Side-chain replacements in a nanobody designed against sdz-33

The target is the F-box associated domain-containing protein sdz-33 of Caenorhabditis elegans: MATVPFPILCLPDFVLQKSLKLMGVVEHLCLSILSKNIKQLIATLKGYPKCFSFKFVPFTSLTVVGERFKHFSFRFDIDESSQNANLRSYTDEGTYITLTVPGFTVKHWIEHVAYVLCRNNSIKLVLWEPNIDEVYEIVKDMRTVEVVIVSSEIQSCHLLKLFPSLRYLGVYKAPISAQILTYNLLHLEVKTKVTLNDILISNCSNFSISGNDVSDKELNFFMRSWIKGSNPRLTKFYIRNSLRVRDPYLETVLFQNIDYIETHKKIYWRTFEISRPDGTKADVMWDPLYNSYFNMTVQH

The starting binder is a 119-residue nanobody: QVQLVESGGGLVQPGGSLRLSCAASGFTFSSSVMTWVRQAPGKGPEWIAVISEGGTTMRTDSTKGRFTISRDNAKNTLYLQMTSLKPEDTALYYCAKGSPWSGDYMDYRGPGTQVTVSS

Modelled complex:
């Protein structure tokens, strides 16, 4: 086979390293499948952060979050008979790049991308309808695994058995279980229905709730409970309401029977400080115009 | 904490132009991916443009290339240049910290600025 070498592949290693540092995630991925020397150089580049993390929708897609750039999405094109997989990406104009390596399966792609692009071996799993045991076999060697449950009925205890060091969990469509709520997560993100009681029993450090209509009275009760010592591990609580029309009495309901100090007042947001009897303080911020969010951050 | 404040909306005739701004504070703006989102009356939110900390952009096909996102990291300000405006562009426009694919997407957004396109 007489091939015309790609000009960058013929460069001395020093010049090649400088050229590679000027390229982005897609270029690195493309070059890494063409040359073992380039693959090794990209994987070992110093002073060049590759990606912060990547998201894996098992057998569907892979998204790489770049250091200077955000998300590059690839879809798997899987031959069911051979299990060989190609990666497809898209540009703004709908044109796509297809990456083909003979014999590569989904597992081979995950291992390749992790080796070449991801220094910390961190992956976010987006679980649609997966065989979770099969997914575990693909990602078990990753240093950090984060999970989002989108539209599956994955058993909470099985998930937690497979990932006992889980620090981040998102629950978008499945009902949230007490096992998840009380687990020592660093981050819990919920886009499914959650009750005031679910909030009160939660043991995560960062709790994010969206797509729910948590009332001002419920937030008032939560804050009064927090002042009395509830949610002792909580450091950040964030809720985004979907309602566009709000009762003009929101402030009086929200802070009823709460001692507070208003620390910032703008037409678009207001900030308050509340305290526990032991001196622990929290900053509360919300949107008085649209009432579209509520944020509480514990100091210290 | 994270604060985002939009401005530059208003009433404009079809074919007109607007430049929206988003003043950011309470986080390291220069290290954050930023998104413009719109929500038309009675519809769900739609992301329209994303910009990385390094200035690389993506945009949705629905705007047909008429909208351009940009940032000024020295001023902690995000911009959306809108041209050839159409009545279907009428919506509340707001900026958000993060991208449509990040775990914190839509967690931090501003109150929005209204854009109304009518003849």

The site pairs a largely hydrophobic helical surface, including target L9, C30, L31 and L34, with a strand running from target T95 to T100. Numbering is sequential along each chain, not by antibody convention. All structures and binding effects here are computed predictions, not experimental findings. Each variant is built on the best design so far, the incumbent. That is initially the starting nanobody, which has no reliably modelled position on the target.

Which way does binding move with E53->T in the binder's CDR2 loop and W101->A and M106->Y in its CDR3? None of the old residues has a dependable contact.

Result: Nowhere; predicted binding stays equally poor. The binder still cannot be placed, so contacts explain nothing, and the starting design remains.

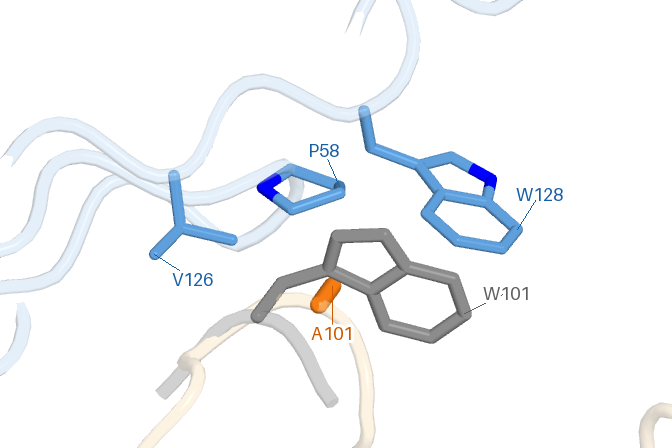
W101->A near target P58, V126 and W128, with the old binder overlaid on the new pose, the old side chain gray, the new one orange and target residues blue. Each close-up shows one of several predicted models, with close polar atoms joined by dashes; the discussion ignores those that don't recur across predictions.

How should a variant with E53->S, T56->S and T57->I rank against the incumbent? All three lie in CDR2, with no established partners.

Result: Far above it in predicted binding, and it becomes the incumbent. Binder S56 hydrogen-bonds to the backbone of target I33 and nestles against target I33 and V101. Binder I57 forms a main-chain hydrogen bond with target T100, while S53 finds no lasting partner. A small hydroxyl side chain plausibly suits this junction of helix and strand, though no replacement is tested alone.

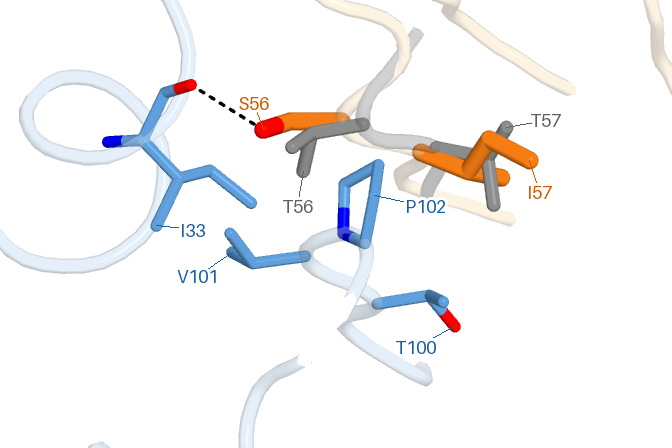
T56->S and T57->I with target I33, T100, V101 and P102.

How is the favourability of binding affected by I57->T and W101->S? Binder I57 pairs with the backbone of target T100, and W101 rests on target C30 and L31.

Result: It goes down sharply in the prediction, and the incumbent stays. The binder loses its defined position. Serine may cover too little of the helix, but this variant cannot separate the two replacements.

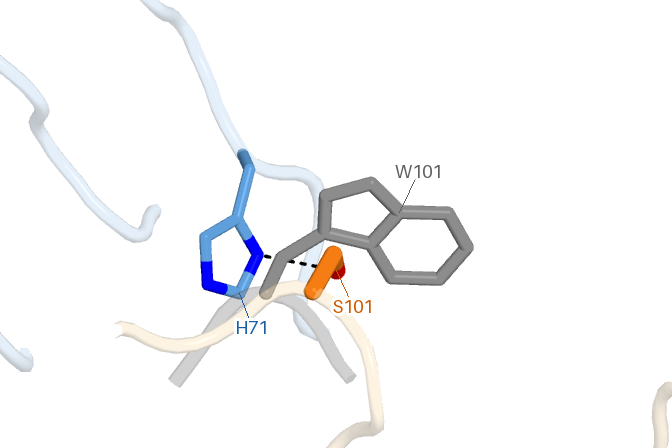
W101->S with target H71, the old binder overlaid on the new pose.

How does I57->T, joined by S99->V and D104->Y in CDR3, alter the interaction? Binder I57 has its backbone bond, S99 grazes target L34, and D104 brushes target P5 and P7.

Result: The modelled interaction is enhanced, and all three carry forward. Binder T57 keeps the bond to target T100, which needs only main-chain atoms. Binder V99 and V33 now meet target L9, binder R59 leans on target T98, and Y104 has no steady partner. Added hydrophobic contact may explain the gain. With threonine acceptable at 57, W101->S becomes the likelier cause of the previous loss.

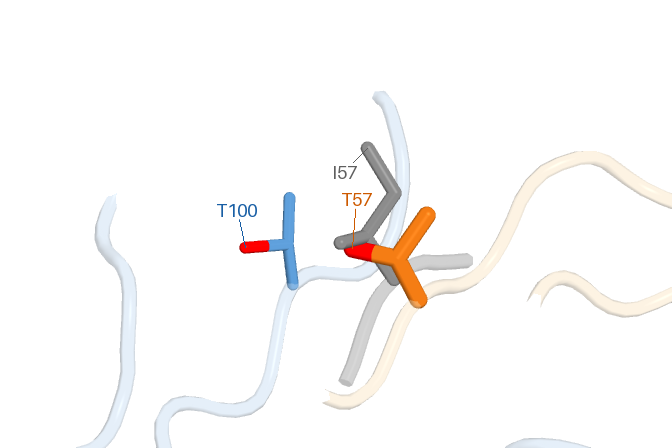
I57->T beside target T100.

Would the complex be more or less stable with V33->M, M58->E and W101->V? Binder V33, in CDR1, touches target L9; M58, in CDR2, lies against target C30 and L99; and W101 contacts target E27 and L31.

Result: Much less stable, by prediction, with no dependable binding arrangement, so the incumbent stands. Burying glutamate's charge among nonpolar residues is probably costly, although the longer side chain at 33 or the shorter one at 101 could also contribute.

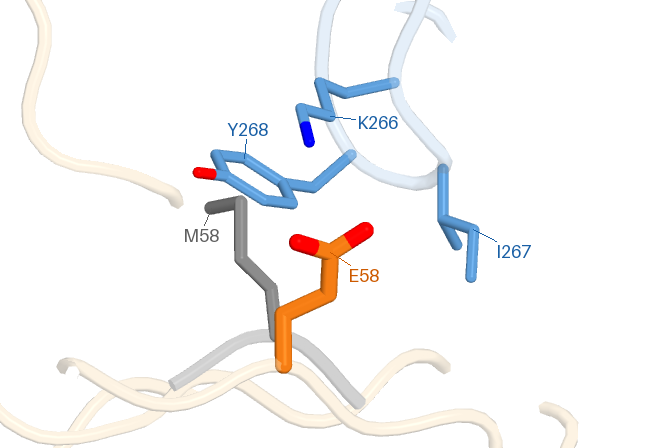
M58->E with target K266, I267 and Y268, the old binder overlaid on the new pose.

In which direction does binding move with V50->T, M58->F and Y104->D? Binder V50, in CDR2, sits against target L34, M58 bridges target C30 and L99, and Y104 is unengaged.

Result: Steeply downward in the prediction, and the incumbent is kept. Again the binder cannot be placed with confidence. A hydroxyl beside leucine, or a rigid ring where flexible methionine fits, could each disrupt the interface.

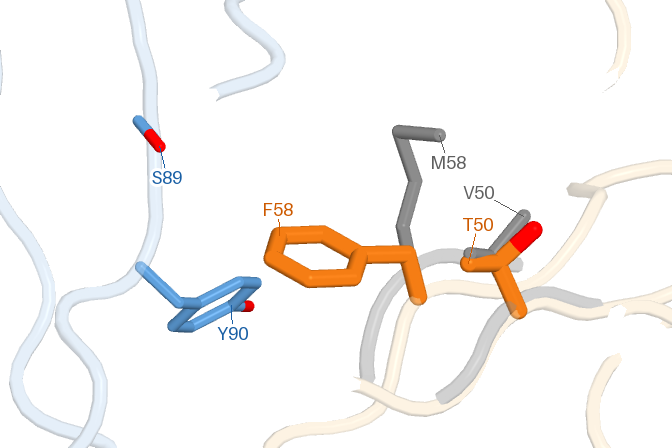
M58->F and V50->T with target S89 and Y90, the old binder overlaid on the new pose.

Where does a variant with V33->I, S53->E, S102->F, G103->R and Y104->Q rank? Binder V33 touches target L9, while S53 and the three CDR3 residues have no persistent contacts.

Result: Slightly above the incumbent in predicted binding, so it takes over. Binder F102 reaches target L16, S19, M23 and L31, and binder I33 meets target L34. E53, R103 and Q104 stay unengaged, and binder V99 loses its hold on target L9. An aromatic ring seems well suited to this mostly nonpolar patch, but the small gain belongs to the whole set.

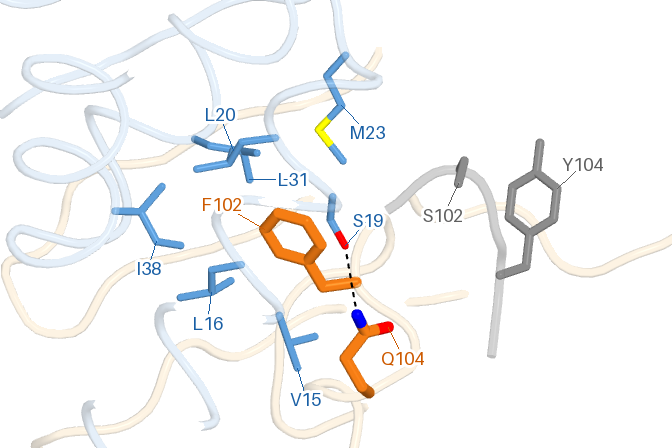
S102->F and Y104->Q with target L16, S19, M23, L31 and I38.

What happens to the favourability of binding with E53->S, T60->V and V99->I? Binder E53 has no regular partner, framework residue T60 skims target T95 and Y96, and V99 just reaches target L31.

Result: It is predicted to be about unaffected, and the incumbent remains. Binder V60 contacts target T95, while I99 meets target I8 and L31 and forms a backbone hydrogen bond with target F6. The binder shifts, bringing its T35 and V37 onto target P5 and its P45 onto target T3, but its D61 loses a hydrogen bond to target T98. Gains and losses may cancel.

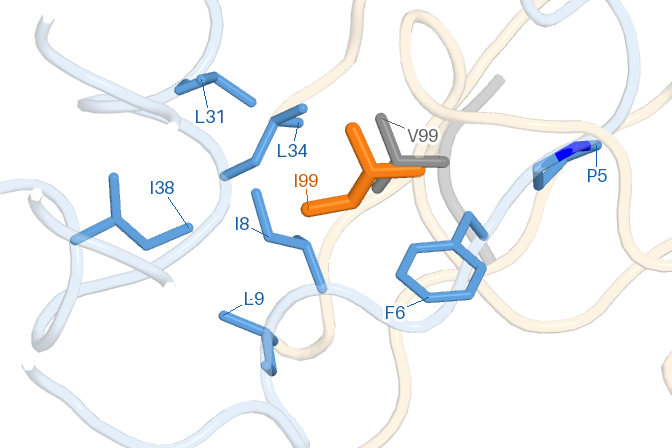
V99->I with target F6, I8, L9, L31 and L34.

What does Q104->D alone do to the interaction? The binder's glutamine has no lasting contact with the target.

Result: It leaves the predicted interaction essentially unaltered and is not adopted. Binder D104 touches target P5 and binder V99 settles against target L31, apparently adding little. Aspartate's acceptance here points the earlier collapse toward V50->T or M58->F.

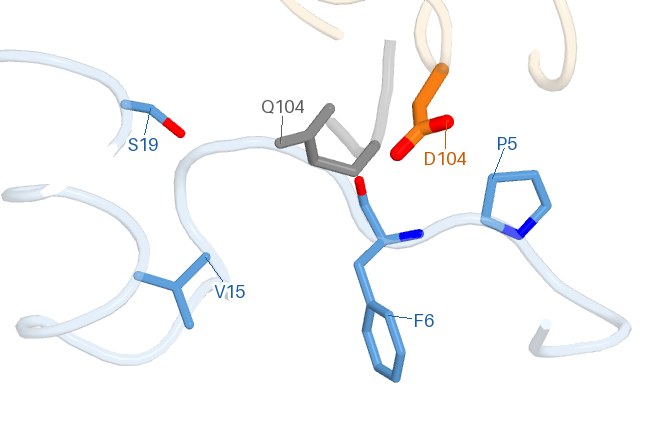
Q104->D with target P5, F6, V15 and S19.

If E53->S, R103->Q and Q104->D go into the binder, is the complex more or less stable? None of the outgoing residues consistently touches the target.

Result: About equally stable, as computed, so the incumbent holds. Binder D104 meets target F6 and binder V2 meets target P5. Binder D61 loses its salt bridge to target R88 and its hydrogen bond to target T98, and binder R59 no longer rests on that threonine. The contacts do not explain why these losses cost so little.

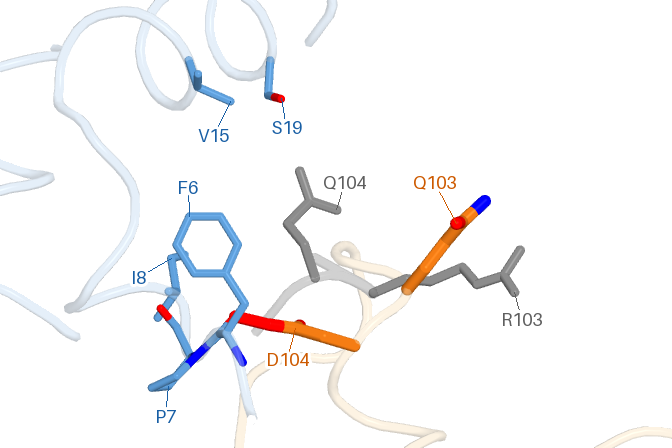
Q104->D and R103->Q with target F6, P7, I8, V15 and S19.

Which way does binding go when T60->V, V99->I and Q104->D are combined? Binder T60 lightly touches target T95 and Y96, V99 grazes target L31, and Q104 is free.

Result: Slightly upward in the prediction, making this the incumbent. Binder V60 fits against target T95 and I99 against target L31. D104 has no steady partner, and binder D61 loses its hydrogen bond to target T98. Closer nonpolar contact may help, but the same V60 and I99 bring no gain alongside S53 and Q104, so any benefit seems to depend on context.

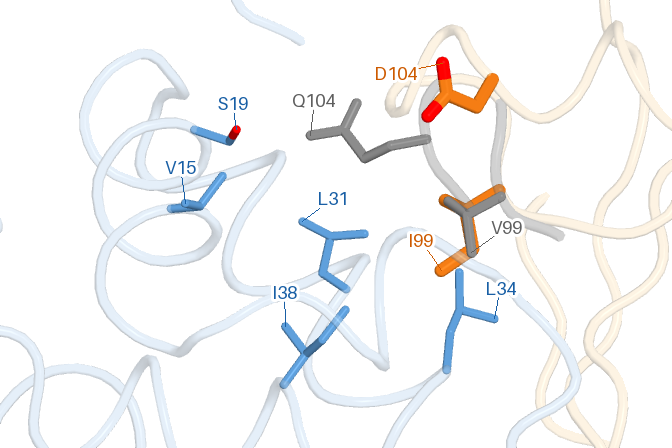
Q104->D and V99->I with target V15, S19, L31, L34 and I38.

How does a variant with E53->S, V60->T and G98->D rank? Binder V60 lies against target T95, while E53 and the CDR3 residue G98 make no sustained contact.

Result: Below the incumbent in predicted binding, so it is dropped. Binder D98 touches target P7 and hydrogen-bonds to the backbone of target I8, and binder I33, D61 and I99 also gain contacts. However, T60 only skims the strand, binder R59 eases off target T98, and binder F102 leaves target L31. Replacing flexible glycine with a charged residue may distort CDR3 at a cost the new contacts cannot repay.

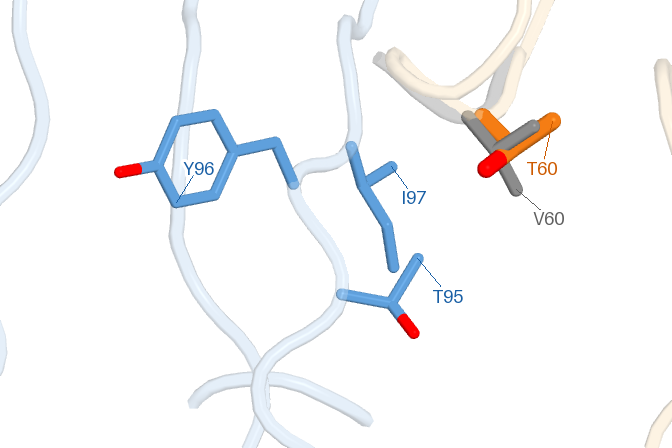
V60->T with target T95, Y96 and I97.

How does the favourability of binding respond to just E53->S and V60->T? As before, binder E53 is free and V60 contacts target T95.

Result: It is predicted to go down slightly, and the incumbent stays. Binder T60 merely brushes target Y96, binder M58 trades target I97 and L99 for L34, and binder I33 gains target L9. A looser fit along the strand is a plausible cause. The milder decline suggests that G98->D carries a penalty of its own.

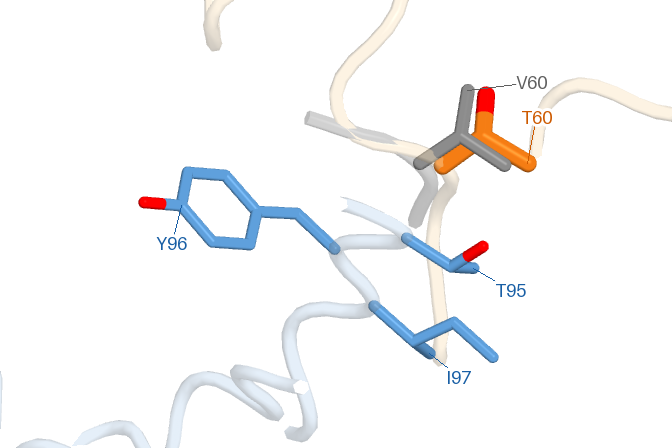
V60->T beside target T95, Y96 and I97.

How does W101->K alter the interaction? The binder's tryptophan lies across target E27, C30 and L31.

Result: The modelled interaction is about as strong as before, and the incumbent is retained. Binder K101 forms salt bridges with target E27 and E93, and binder I33 picks up target L9. Charge pairing appears to compensate for the lost ring, something serine and valine cannot offer.

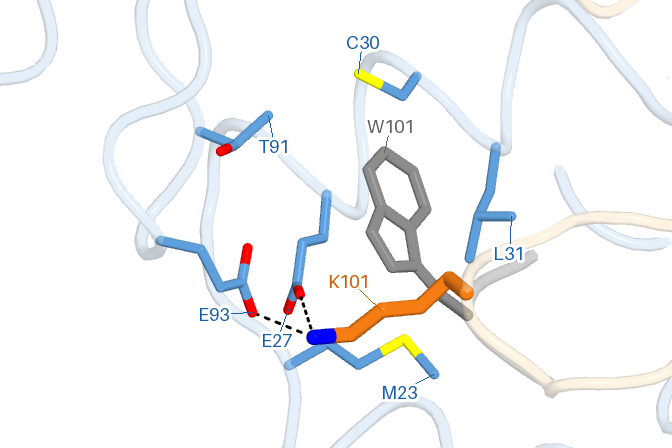
W101->K with target E27, C30, L31 and E93.

The best design overall carries V33->I, T56->S, T60->V, S99->I, S102->F and G103->R. It is predicted to bind far better than the start, with moderate confidence in its interface. Its sequence is: QVQLVESGGGLVQPGGSLRLSCAASGFTFSSSIMTWVRQAPGKGPEWIAVISEGGSTMRVDSTKGRFTISRDNAKNTLYLQMTSLKPEDTALYYCAKGIPWFRDYMDYRGPGTQVTVSS

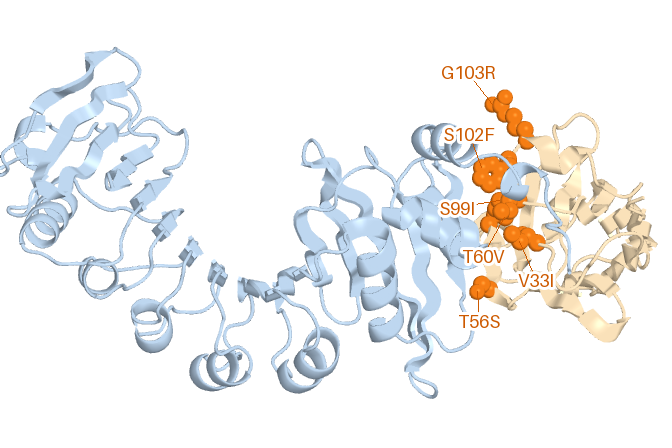
The final complex, with the target pale blue, the binder pale orange and side chains that differ from the start as orange spheres.

What, then, does sdz-33 want from a binder? The predictions favour backbone pairing of binder T57, R59 and D61 with target T100, T98 and Y96, with D61 also near the charge of target R88. Alongside, they favour a small hydrogen-bonding serine at binder position 56, flexible nonpolar methionine at 58 and, modestly, valine at 60.

On the helices they favour aliphatic side chains at binder positions 33, 50 and 99 against target L34 and L31, and an aromatic ring at 102. Binder position 101 accepts either tryptophan for coverage or lysine for the nearby target glutamates, while 53, 103 and 104 carry little of the interface. The predictions argue against aspartate at 98 and small residues at 101. Threonine at 50, methionine at 33, and glutamate or phenylalanine at 58 are also suspect, though each is tested only alongside other replacements.